# Replacing side chains in a minibinder against a DUF3368 protein

The target was a DUF3368 domain-containing protein from Chloroflexota.

Target sequence: MSVVSNAGPLIALGTINQLHLLHVLYESVLIPPTVLIETTRRDNEIARQIKTSTWLQVRAPQDNAEVERLRFWLDAGESEALVLARELGATLLIDERRGRTIAETYNVPITGTVGILIAAKQNGNLETITPLLDEMMRTGVRLSQRLYNTARKIVGESQELG

Starting binder sequence: DDDSDSEEEDEEIIQKLIPIAKGAMKARQEMKDNGMSSRAATRLLISALNFIFNVILYLDDDDDDDDDD

A model of the two together, with the target as the first chain:
Amino acid sequence: MSVVSNAGPLIALGTINQLHLLHVLYESVLIPPTVLIETTRRDNEIARQIKTSTWLQVRAPQDNAEVERLRFWLDAGESEALVLARELGATLLIDERRGRTIAETYNVPITGTVGILIAAKQNGNLETITPLLDEMMRTGVRLSQRLYNTARKIVGESQELG
Amino acid sequence: DDDSDSEEEDEEIIQKLIPIAKGAMKARQEMKDNGMSSRAATRLLISALNFIFNVILYLDDDDDDDDDD
């Protein structure tokens, strides 16, 4: 099973040092060239993690007309990632609401950063997700309280009281 | 106490998702017990969980997430 990632989830996973979970969970992990550029533009720790992840494949979508059509709604990285995911029959890893909505209308399966953490715990790669969610919020990765609470309930890490 | 009507509906949805998540875990373990490779079992688990994740994101969409500084 393959996944195509947008920039946001790569940054979020890198921030909590869990980028490797993509390689554990998926046989192929792909990013479009624009996403590579967006995530490595600055010379920082996230860029270093991405550049050293030799299992990340950089691949451009072939249907440039569809990429250009999607630019009406989405930015360049999102447009490329969605088209590439559709071409490959892959899941699209994207956290941004508009990109997610468009992918659903195109019948492209989606997941998100929190979805990766849930899958990793259920697969046995993580004991808990709560410390990682806490680290995301501490470092400024946007995570709504609703998504935080719901994810913890699904994996059995929530407080049962109140 | 009417302020929490939306949260009560969310909780009902979450409670229905928990058995589905547990069922997916059991199915994965049964597949591994029957000789399915770890990667194949992981693939099927991820596919089964995509539905659950889409529902979680649907709940999150009810929050106003237009706070873009």

All structures and outcomes described here were computed rather than measured, and remain unverified predictions.

## 1. F53L

Binder F53, in helix 2, lay against target T111, G112, V114 and G115. After F53L, the binder was predicted to bind more loosely, so the starting design remained the running best. The variant could not be placed reliably on the target. Leucine's branched, nonpolar tip may have fitted poorly on the glycine-rich surface that the flat ring had covered.

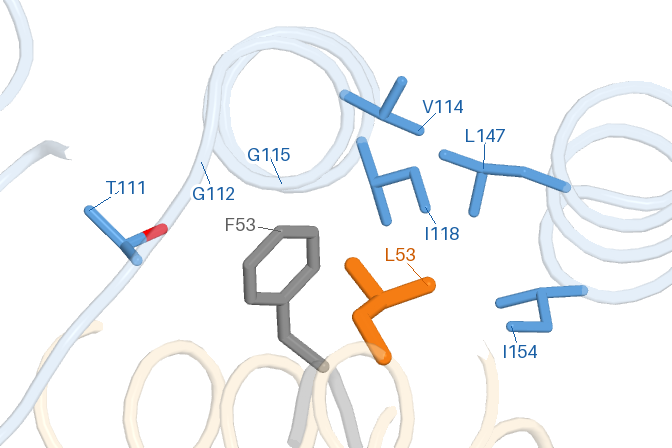
F53L, with the old side chain in gray, the new one in orange, and target residues including T111, G112, V114 and G115 in blue. Here and below, any dashes link polar atoms that lie close in one sampled model; only those that persist from model to model count as bonds in the text.

## 2. R39M

Binder R39, in helix 2, rested against target E27. As a result of R39M, predicted affinity was neither clearly gained nor lost, and the replacement was not kept. Methionine leaned on target M1 instead, while binder K32 gained a hydrogen bond to target N123. The positive charge at position 39 appeared dispensable.

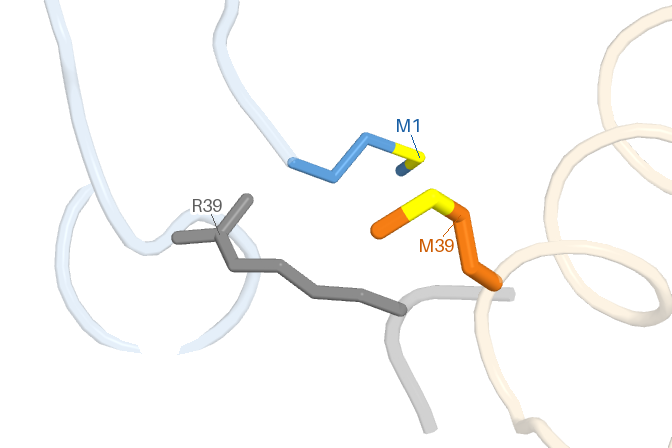
R39M beside target M1, with the old binder laid onto the new pose.

## 3. E11Q, I14V and L17D

In helix 1, binder E11 formed a salt bridge with target K153, I14 touched target T150 and K153, and L17 touched target I154. There was reason to expect that E11Q, I14V and L17D made binding weaker, and they were dropped. No dependable complex emerged. Neutralizing a salt bridge partner, trimming a hydrophobic side chain and putting a charge beside target I154 could each have contributed.

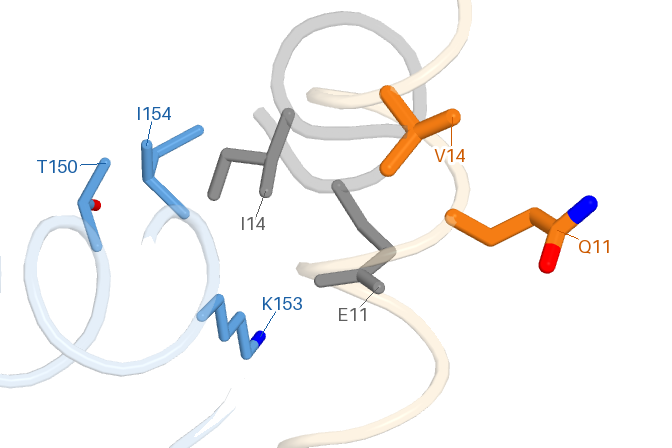
I14V and E11Q near target T150, K153 and I154, with the variant laid onto the earlier design's pose.

## 4. D62S

Binder D62, late in helix 2, only grazed target R146. After D62S, the binder was expected to bind much as before, and the running best stood. Serine made no lasting contact with the target, suggesting that this position contributed little.

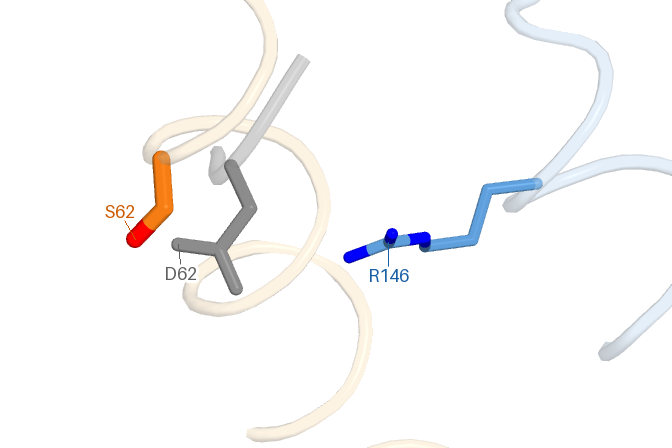
D62S with target R146.

## 5. L45F and F53L

Binder L45, in helix 2, sat against target Q122 and N123, while F53 covered the patch around target G112. As a result of L45F and F53L, affinity was predicted to fall, and neither was kept. The binding geometry became uncertain. Because F53L had been unfavorable alone, the effect of the bulkier residue at 45 could not be judged.

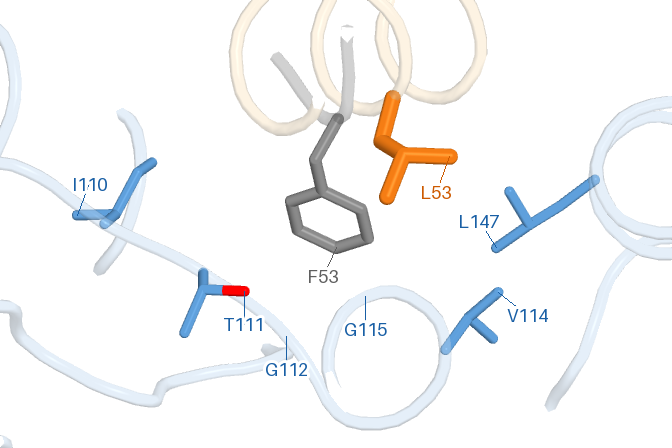
F53L among target I110, T111, G112, V114, G115 and L147.

## 6. L49V

Binder L49, midway along helix 2, touched target Q122. There was reason to expect that L49V made binding far stronger, and this design became the running best. Valine kept the contact with Q122 and added target I118 and A119, while binder D60 came against target R146. Valine generally favors helices less than leucine does, so the benefit probably came from fit: a shorter side chain may have let the binder settle against this hydrophobic stretch of target helix.

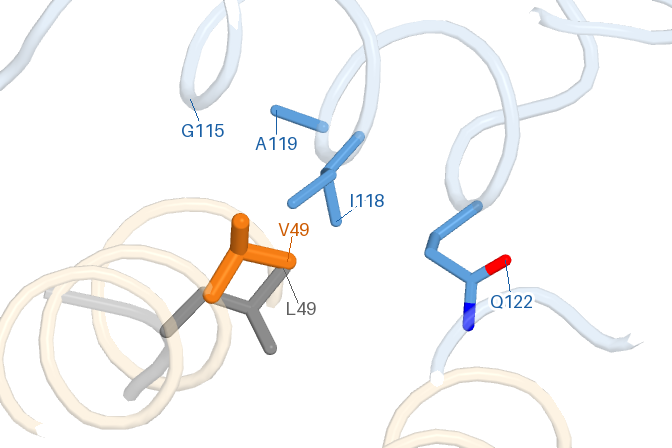
L49V facing target G115, I118, A119 and Q122.

## 7. R39H and L59Q

Toward opposite ends of helix 2, binder R39 met target E27 and L59 brushed target R146. After R39H and L59Q, the binder was predicted to bind far more loosely than the running best, and both were discarded. No trustworthy arrangement was found, and the modest original contacts did not explain so large a loss.

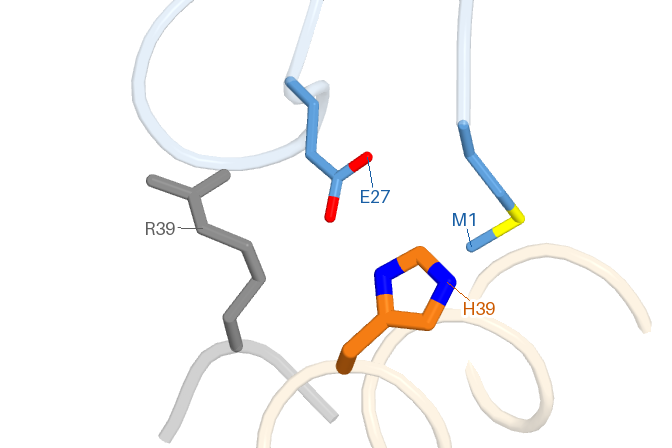
R39H near target M1 and E27.

## 8. I18M, L57D and D61Y

Binder I18, in helix 1, touched target K153 and I154. In helix 2, L57 lay along target R100, and D61 formed salt bridges with target R97 and R100. As a result of I18M, L57D and D61Y, much predicted affinity was lost, and the set was dropped. The binder's placement was unresolved. Losing the aspartate's charge pairing was a plausible cause, though disturbed packing at 18 or 57 could also have mattered.

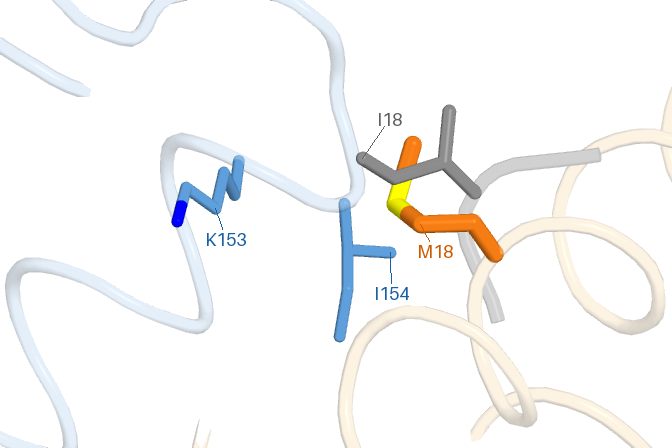
I18M beside target K153 and I154.

## 9. F53L

With V49 in place, binder F53 still covered target T111, G112, V114 and G115. There was reason to expect that F53L made binding far weaker in this setting, so phenylalanine stayed. Again no convincing complex formed, suggesting that better packing one turn away could not compensate for leucine here.

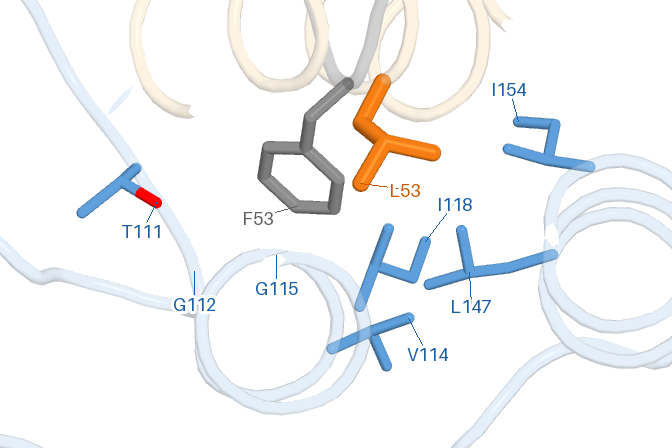
F53L with target residues including T111, G115, I118 and L147.

## 10. D10L and E11L

Binder D10 and E11, in helix 1, formed salt bridges with target R146 and K153, respectively. After D10L and E11L, the binder was expected to bind much more loosely, and the acids were retained. L10 still touched target R146, but L11 had no stable partner, and binder V49 lost contact with target Q122. Nonpolar side chains apparently could not substitute for charge pairing along this basic target helix.

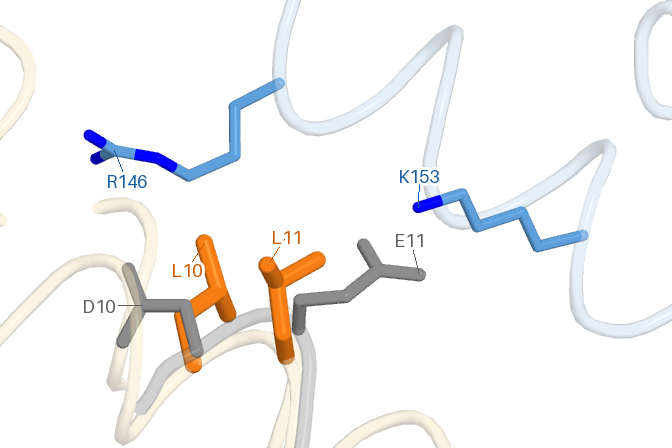
D10L and E11L opposite target R146 and K153.

## 11. I14T and F53N

Binder I14 touched target T150 and K153, and F53 occupied the patch around target G112. As a result of I14T and F53N, computed affinity was essentially unchanged, and the running best stood.

T14 kept only the contact with target K153. N53 lay against target T111 and G115, hydrogen bonding to T111 and to the backbone of G115. Glycine leaves the backbone accessible, so these bonds may have compensated for the missing ring in a way that leucine's side chain could not.

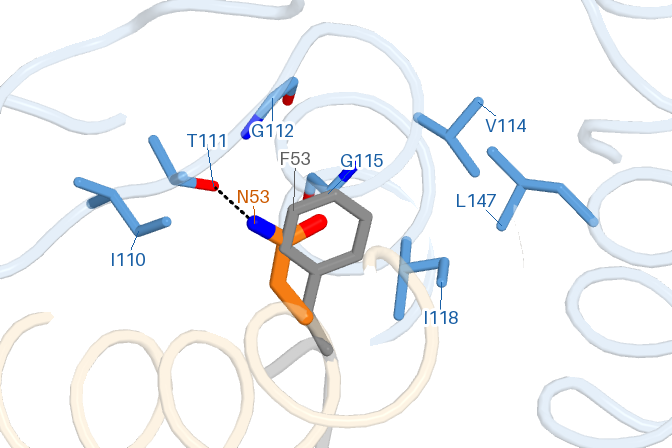
F53N with target residues including T111, G112, V114 and G115.

## 12. R39E, L45V and I52N

Along helix 2, binder R39 met target E27, L45 met target Q122 and N123, and I52 skimmed target I154. There was reason to expect that R39E, L45V and I52N made binding neither stronger nor weaker, and none was carried forward. V45 preserved leucine's contacts, while E39 and N52 only grazed target E27 and I154. Positions 39 and 52 seemed peripheral enough to tolerate these changes in charge and polarity.

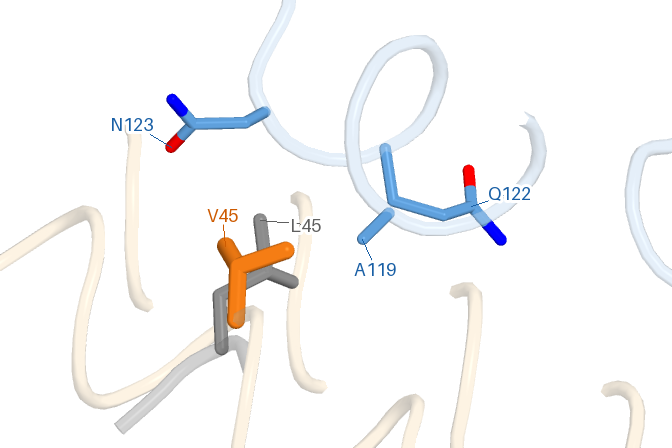
L45V beside target A119, Q122 and N123.

## 13. F53L and D64L

Binder F53 lay on its glycine-rich patch, and D64, in the loop after helix 2, formed a salt bridge with target R97. After F53L and D64L, the binder was predicted to bind far more loosely, and both were set aside. Its position on the target was uncertain. Leucine at 64 could not form a salt bridge, but F53L alone had already produced a large loss and may have accounted for this one.

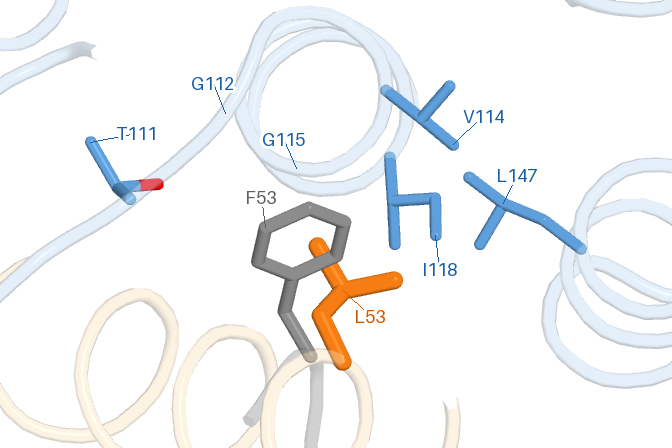
F53L near target T111, G112, V114, G115, I118 and L147.

## 14. L45I and V49N

Binder L45 touched target Q122 and N123, and V49, one turn along, touched target I118, A119 and Q122. As a result of L45I and V49N, a great deal of predicted affinity was gained, making this design the running best.

I45 added target A119 to leucine's contacts, whereas N49 kept only A119. Elsewhere, binder T42 settled against target N123 and binder I56 against target I154. Isoleucine's different branching may have helped seat the helix, but neither replacement was tested alone.

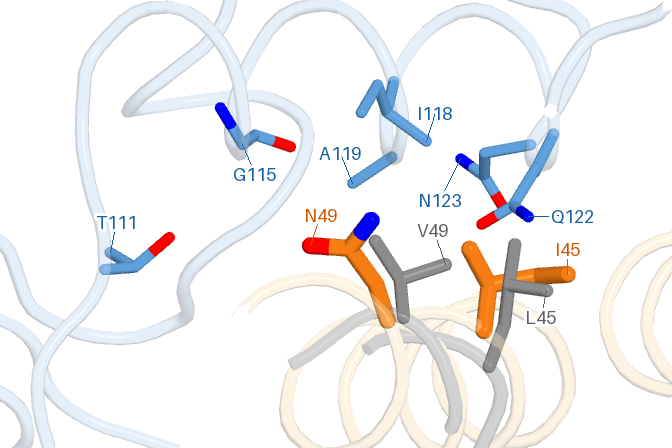
V49N and L45I with target residues including I118, A119, Q122 and N123.

## 15. E7K and D60S

Binder E7, in helix 1, had no consistent target partner, while D60, in helix 2, hydrogen bonded to target S144. There was reason to expect that E7K and D60S left binding about as strong as in the running best, and they were not kept. S60 made only glancing contacts, and binder D61 lost its salt bridge and backbone hydrogen bond to target R97. These polar links may have been worth little because water competes for them.

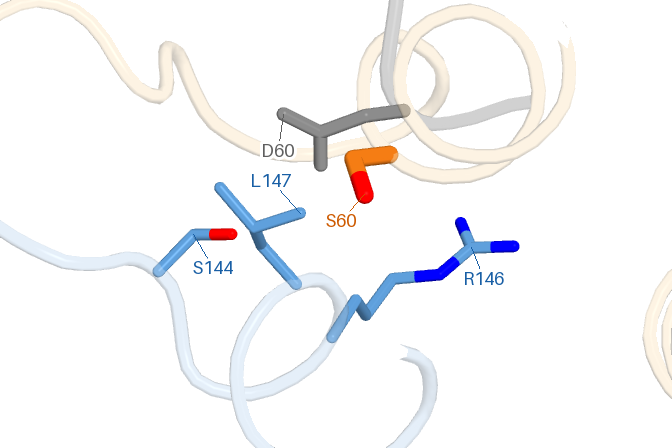
D60S near target S144, R146 and L147.

## 16. D10H, R28P and N50K

In helix 1, binder D10 paired with target R146, and R28 hydrogen bonded to both the side chain and backbone of target N123. Binder N50, in helix 2, lightly touched target M1 and T91. After D10H, R28P and N50K, the binder was expected to bind far more loosely, and all three were dropped.

H10 offered target R146 a hydrogen bond in place of the salt bridge, P28 had no persistent contact, and K50 reached target P109. Proline both removed arginine's bonds and could have distorted the helix, making it a likely but unisolated cause.

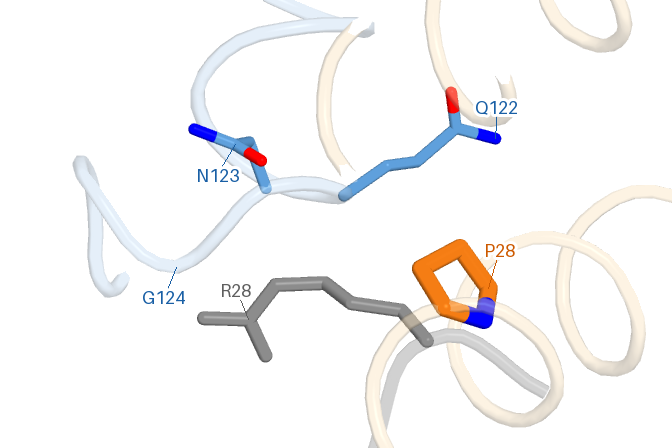
R28P beside target Q122, N123 and G124.

## 17. N49V, I56L and D64E

Binder N49 touched target A119, I56 in helix 2 touched target T150 and I154, and D64 formed a salt bridge with target R97. As a result of N49V, I56L and D64E, predicted affinity was gained, and all three were kept.

V49 regained target I118 and Q122, binder L56 and F53 both picked up target L147, and E64 formed its salt bridge with target R142 instead. Fuller hydrophobic packing probably helped, although its share could not be separated from that of the new charge pair.

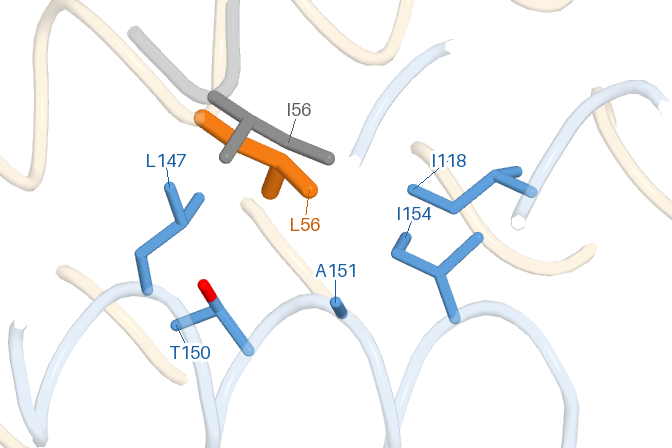
I56L among target I118, L147, T150, A151 and I154.

## The final design and what the target wanted

Design 17 was the best overall. It carried L45I, L49V, I56L and D64E, and was predicted to bind far more tightly than the starting binder.

Final binder sequence: DDDSDSEEEDEEIIQKLIPIAKGAMKARQEMKDNGMSSRAATRLIISAVNFIFNVLLYLDDDDEDDDDD

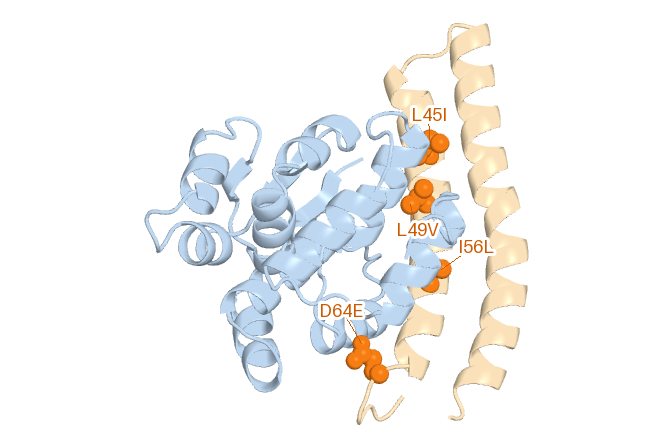
The final complex, with the target in pale blue, the binder in pale orange and the side chains that differ from the start as orange spheres.

The predictions favored a closely fitting, mostly hydrophobic face on binder helix 2: isoleucine at 45 and valine at 49 against target A119 and Q122, phenylalanine at 53 over target G112 and G115, and leucine at 56 against target L147, T150 and I154. Valine in place of leucine at 49 was the only gain isolated to one replacement. Asparagine also appeared acceptable at 49 and 53, in each case alongside another replacement.

Around this core, the favored designs kept acidic binder residues at 10 and 11 facing target R146 and K153, hydrophobic ones at 14, 17 and 18 near target I154, arginine at 28 bonding to target N123, and an acidic tail near target R97 and R142.

The predictions argued most clearly against leucine at binder position 53. With less certainty, since the replacements came in groups, they also argued against removing the acids at 10, 11 or 61, putting aspartate at 17 or 57, placing proline at 28, and combining histidine at 39 with glutamine at 59.